# Tuning a Minibinder Against a DUF6265 Family Protein

The starting design is a 94-residue minibinder that sets its β-strands against a DUF6265 family protein from Sphingomicrobium.

Target sequence, possibly one domain of the protein: MMALGLALALHSAVVIVEEAPQPIEAAAWLEGRWVGEGMGGSVEEVWSPAHGGQMVGHFTYAREGAPVFYEIMLIRPDEAGNLEFLVKHFDADFTAWEEKDEWVTFAAIPDQEYGQRLAFRGLTLVLDEEGQFTATVTMRRSDGSVSDVPFVMTRAD

Starting design: EKVSIAFFKVPIKKDKDEQRYKLEKGNLSLDLIAKKNEDGNLDITATVSSPKKSETFTFTVPNEEDFEIRIYVLHFDEDDDILYQVHIPRKKKQ

All structures and outcomes here are computed, and none is confirmed by experiment.

On binder strand 1, V3 and I5 rest against target M39, and F7 against target W97. Strand 6 places Y72 beside target H89, W97 and V104, and L74 among target M39, M139 and V149. Strand 7 runs along target residues 138 to 141, making backbone hydrogen bonds. Salt bridges join binder K9, K25, R70 and D81 to target E99, D91, E102 and R141, respectively.

Each mutant is made from the best design so far, called the current lead, and compared with it. Mutations always refer to the binder.

## 1. D81K

The D81K mutant is predicted to keep about the affinity of the starting design. On strand 7, lysine replaces the salt bridge to target R141 with two neighboring positive charges. Elsewhere, binder V3 gains a backbone hydrogen bond to target R63, and binder F76 meets target M39. Either the bridge contributes little or these gains offset its loss. The current lead keeps D81.

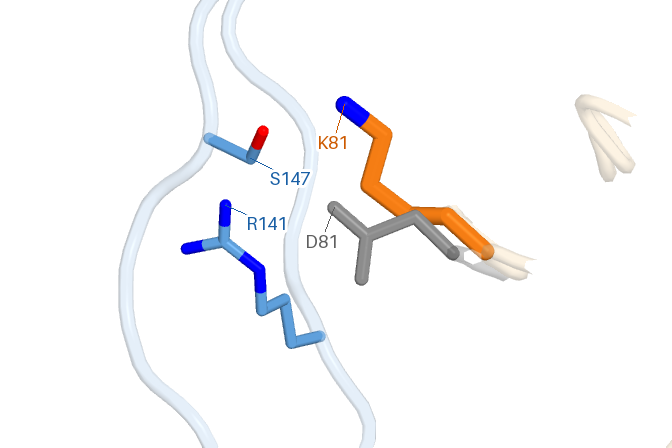
D81K beside target R141 and S147, with the old side chain in gray, the new one in orange and target residues in blue. These views use one predicted model apiece and draw its polar contacts as dashes; only those that persist from model to model count as bonds in the text.

## 2. E55H

Were the binder to take on E55H, the expected result would be weaker binding. The glutamate on strand 5 lies against target S142 and hydrogen-bonds to it. With histidine, the binder cannot be placed reliably on the target, so there are no new contacts to explain the decline. The mutation is dropped.

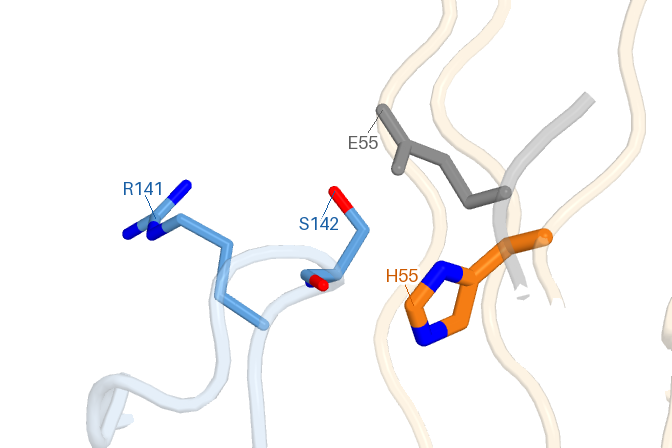
E55H with target R141 and S142.

## 3. T56Q

The T56Q mutation is computed to be roughly neutral for binding. Threonine and glutamine both only graze target S142, suggesting that this strand 5 position contributes little. Binder V3 picks up a backbone hydrogen bond to target R63 without evident benefit, and the starting design remains the current lead.

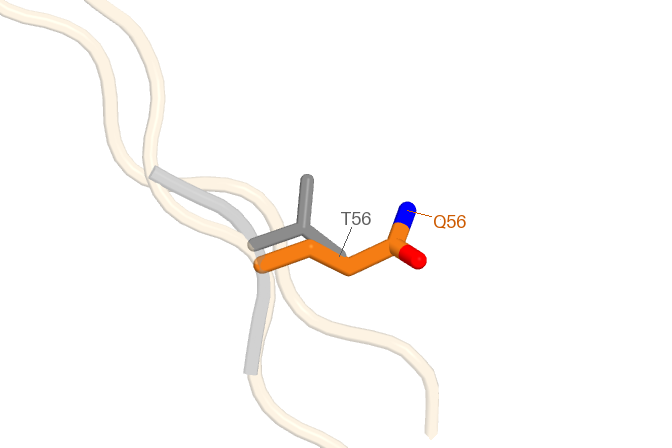
T56Q, with no target residue near enough to be drawn.

## 4. E55D

If E55D is applied, predicted binding goes up. Aspartate retains the negative charge on a side chain one methylene shorter. It still touches target S142 but gives up the hydrogen bond, while binder F76 comes into contact with target M39. A small shift in seating may be responsible, since the local contacts do not explain the gain. This mutant becomes the current lead.

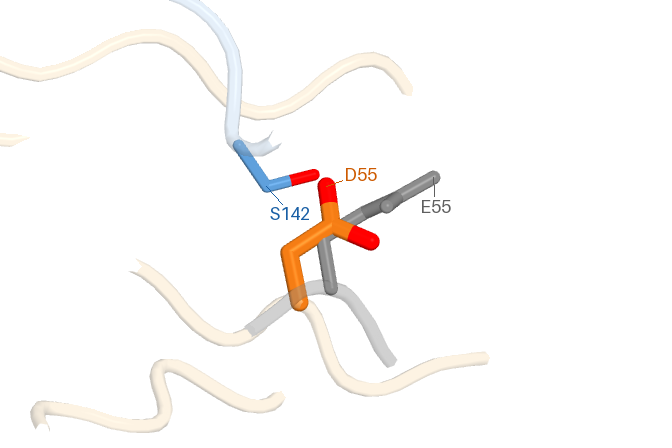
E55D next to target S142.

## 5. L74F

With L74F, the modelled association seems to deteriorate. Leucine on strand 6 fits among target M39, M139 and V149. Phenylalanine keeps both methionines but trades target V149 for F69. Binder V3 and I5 leave target M39 and gain contacts with target R63 and V68, respectively, and binder K25 loses its salt bridge to target D91. The larger, rigid ring probably disturbs a patch that leucine already fills well. L74 stays.

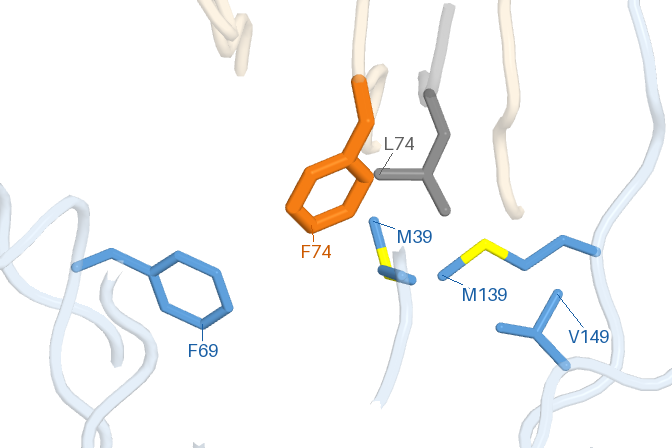
L74F among target M39, F69, M139 and V149.

## 6. V3R

The V3R mutant is expected to lose affinity for the target. Valine on strand 1 makes a nonpolar contact with target M39, whereas the arginine mutant yields no trustworthy arrangement of the complex. A charge may be unwelcome beside the methionine, although no contacts are available to check this. The current lead is unchanged.

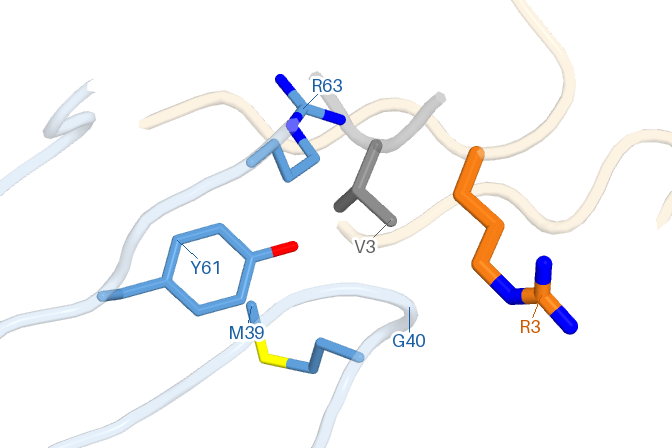
V3R with target M39, G40, Y61 and R63.

## 7. D55F

Were the binder to take on D55F, the predicted result would be little change in binding. The ring lies against target S142, as aspartate does. Binder L74 and F76 lose touch with target V149 and M39, respectively, and the bridge from binder K25 to target D91 opens. Because such different side chains perform alike, neither size nor charge alone accounts for the preferences at this position. D55 is retained.

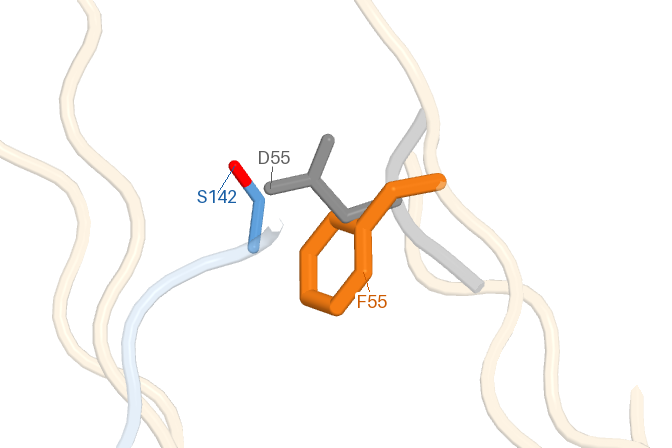
D55F beside target S142.

## 8. V3E/Q85E

The V3E/Q85E pair hurts predicted binding. In the current lead, V3 touches target M39, while Q85 on strand 7 lies against target M139 and hydrogen-bonds to the backbone of target T138. The double mutant has no dependable placement. Glutamate brings charge to both sites and lacks glutamine's hydrogen-bond donor, so either mutation could be at fault. Their effects cannot be separated, and neither is kept.

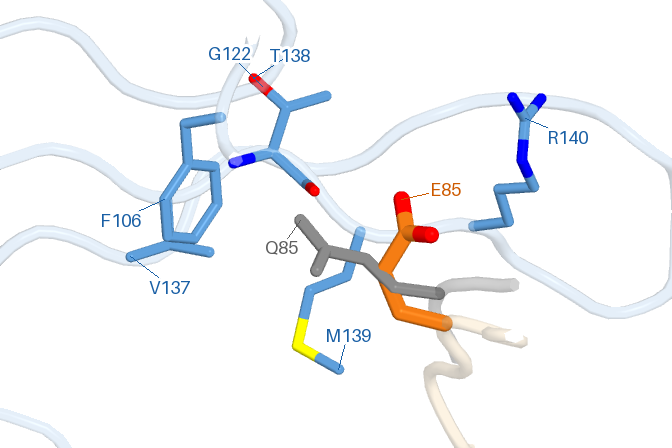
Q85E with target F106, G122, V137, T138, M139 and R140.

## 9. V3Y

If V3Y is applied, binding is expected to stay about flat. Tyrosine preserves the contact with target M39, reaches target G40 and adds a backbone hydrogen bond to target R63, while binder K25 loses its bridge to target D91. The position appears to have room for a large uncharged side chain, but with no clear advantage the current lead keeps valine.

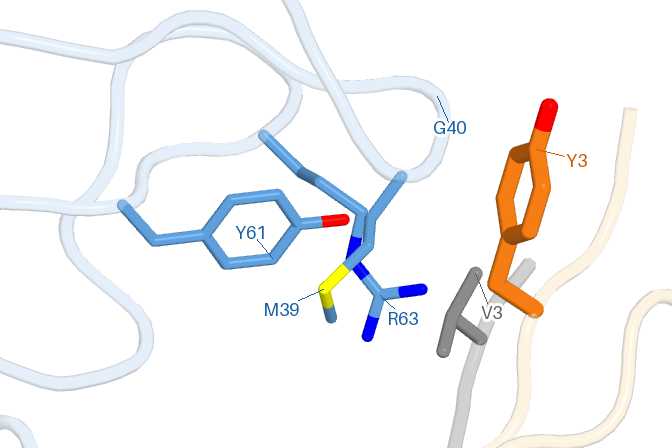
V3Y alongside target M39, G40, Y61 and R63.

## 10. K2N

With K2N, the computed association seems to hold. This loop residue only brushes target R63, whether it is lysine or asparagine. Removing a positive charge near an arginine can relieve repulsion, but here the contact is probably too marginal to matter. The mutation is not carried forward.

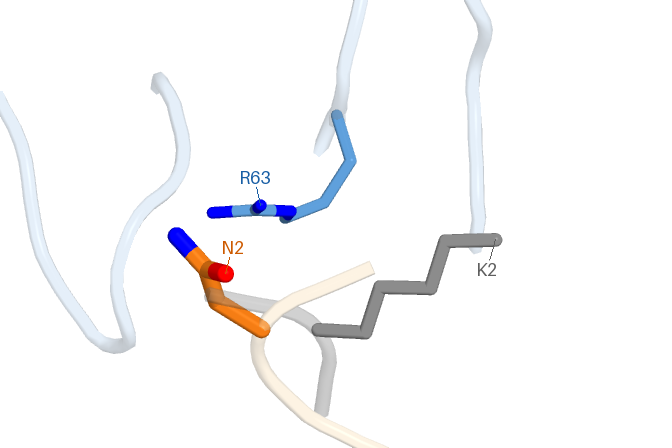
K2N near target R63.

## 11. Y84F

The Y84F mutant is predicted to roughly match the affinity of the current lead. Both residues make a main-chain hydrogen bond from strand 7 to the backbone of target R140, and both lie against target R140 and R141. None of this requires the hydroxyl, which likely explains the tolerance. Binder F57 gains a contact with target S142, but the current lead retains Y84.

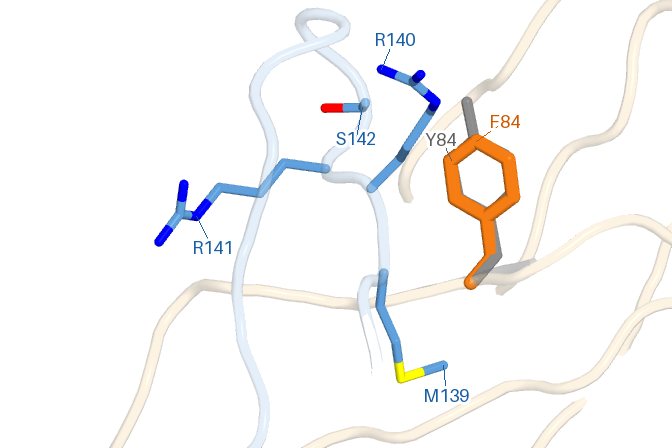
Y84F with target M139, R140, R141 and S142.

## 12. L83W

Were the binder to take on L83W, modelled binding would weaken. Tryptophan on strand 7 keeps leucine's contacts with target M139, R141 and S147 and extends to target M39 and V149. However, binder V3 and I5 lose target M39, and binder K25 loses its bridge to target D91. New polar contacts from binder E1 to target R63 and E64 apparently do not compensate. As with L74F, added bulk may displace strand 1. L83 stays.

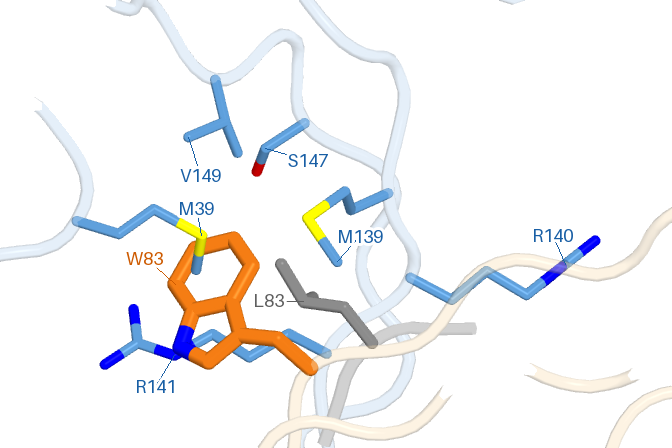
L83W among target M39, M139, R140, R141, S147 and V149.

## 13. Y72F

The Y72F mutation helps predicted binding greatly. Tyrosine on strand 6 touches target W97 and V104 and hydrogen-bonds to target E98, while phenylalanine keeps only the W97 contact. Binder F7 now reaches target V104, and binder K9 gains a hydrogen bond to the backbone of target W97.

A hydroxyl must shed water to enter an interface, and its new hydrogen bond does not always repay that cost. Removing it may avoid this penalty and let strand 1 settle more favorably. The mutant, now E55D/Y72F, becomes the current lead.

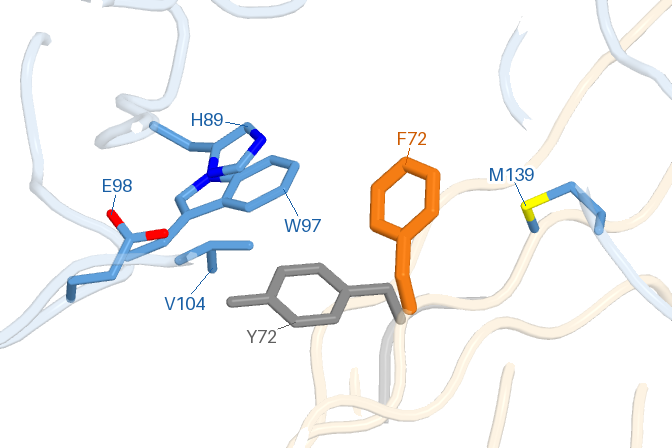
Y72F with target H89, W97, E98, V104 and M139.

## 14. K9R/R70Q

If K9R/R70Q is applied, computed binding rises. On strand 1, R9 keeps the hydrogen bond to the backbone of target W97 and also leans on that residue, but lacks lysine's salt bridge to target E99. On strand 6, Q70 hydrogen-bonds to target E98, replacing arginine's bridge to target E102 and its bond to the backbone of target W103.

Nearby packing also shifts: binder F72 gains target M39 as binder I5 loses it, and binder F7 trades target V104 for F69. The gain comes despite lost salt bridges and cannot be assigned to either mutation alone. Both join the current lead.

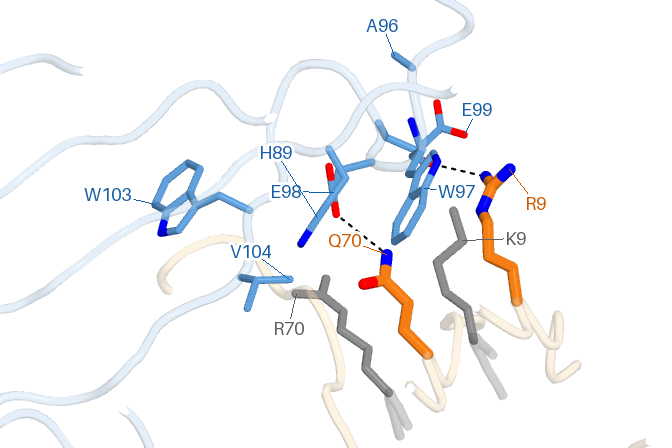
K9R/R70Q with target H89, A96, W97, E98, E99, W103 and V104.

## 15. E68L

With E68L, the predicted association seems to improve. Glutamate on strand 6 makes only glancing contact with target W97, whereas leucine rests against target E102. Binder I5 regains target M39, and binder F7 moves from target F69 to E98 and V104, although binder R9 loses its bond to the backbone of target W97. Leucine plausibly helps by removing a negative charge near an acidic loop while covering the nonpolar stem of target E102. E68L is carried forward.

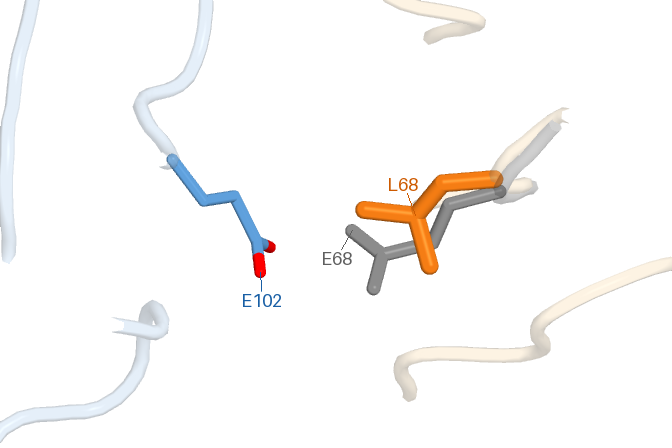
E68L beside target E102, with the previous binder superimposed on the new pose.

## 16. D81E

The D81E mutant is expected to keep about the affinity of the current lead. The longer acid preserves the salt bridge to target R141, while binder L83 loses contact with that arginine. Together with D81K, this suggests that the position is fairly indifferent to length and charge. D81 remains.

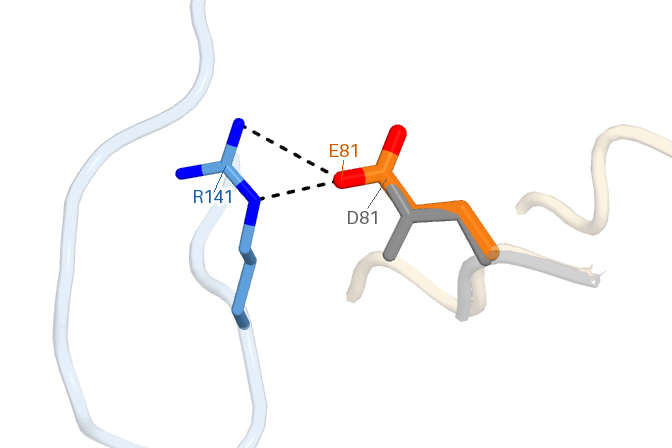
D81E next to target R141.

## The final design

The best design overall is K9R/E55D/E68L/R70Q/Y72F. Its interface is modelled with confidence, and it is predicted to bind far better than the starting design.

Final sequence: EKVSIAFFRVPIKKDKDEQRYKLEKGNLSLDLIAKKNEDGNLDITATVSSPKKSDTFTFTVPNEEDFLIQIFVLHFDEDDDILYQVHIPRKKKQ

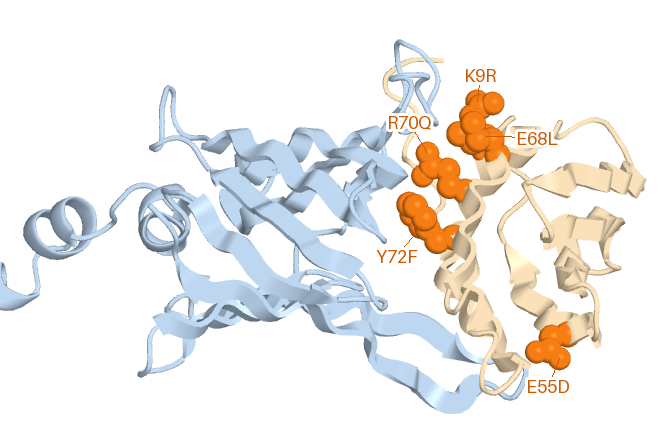
The whole final complex, with the target in pale blue, the binder in pale orange and side chains that differ from the start as orange spheres.

## What this target wants from a binder

The predictions favor nonpolar rings against target W97 and V104, supplied by binder F7 and F72, with phenylalanine strongly preferred to tyrosine at 72. Beside the target's acidic loop, they favor leucine over glutamate at binder position 68, and the combination of R9 and Q70. In the final complex, binder R9 bridges target E99 and E102, while binder Q70 hydrogen-bonds to target E102 and the backbone of W103.

Around target M39 and M139, the modelled interface rests on the moderately sized aliphatic side chains of binder V3, I5, L74 and L83. Strand 7 adds hydrogen bonds to the target backbone through Y84, Q85 and H87, and position 84 accepts phenylalanine as well. At binder position 55, aspartate is favored over glutamate, with phenylalanine comparable to aspartate. Positions 2, 56 and 81 tolerate the mutations tried.

The predictions argue against phenylalanine at binder position 74 and tryptophan at 83, both of which draw strand 1 away from target M39. They also disfavor histidine at 55, arginine at 3, and glutamates placed together at 3 and 85.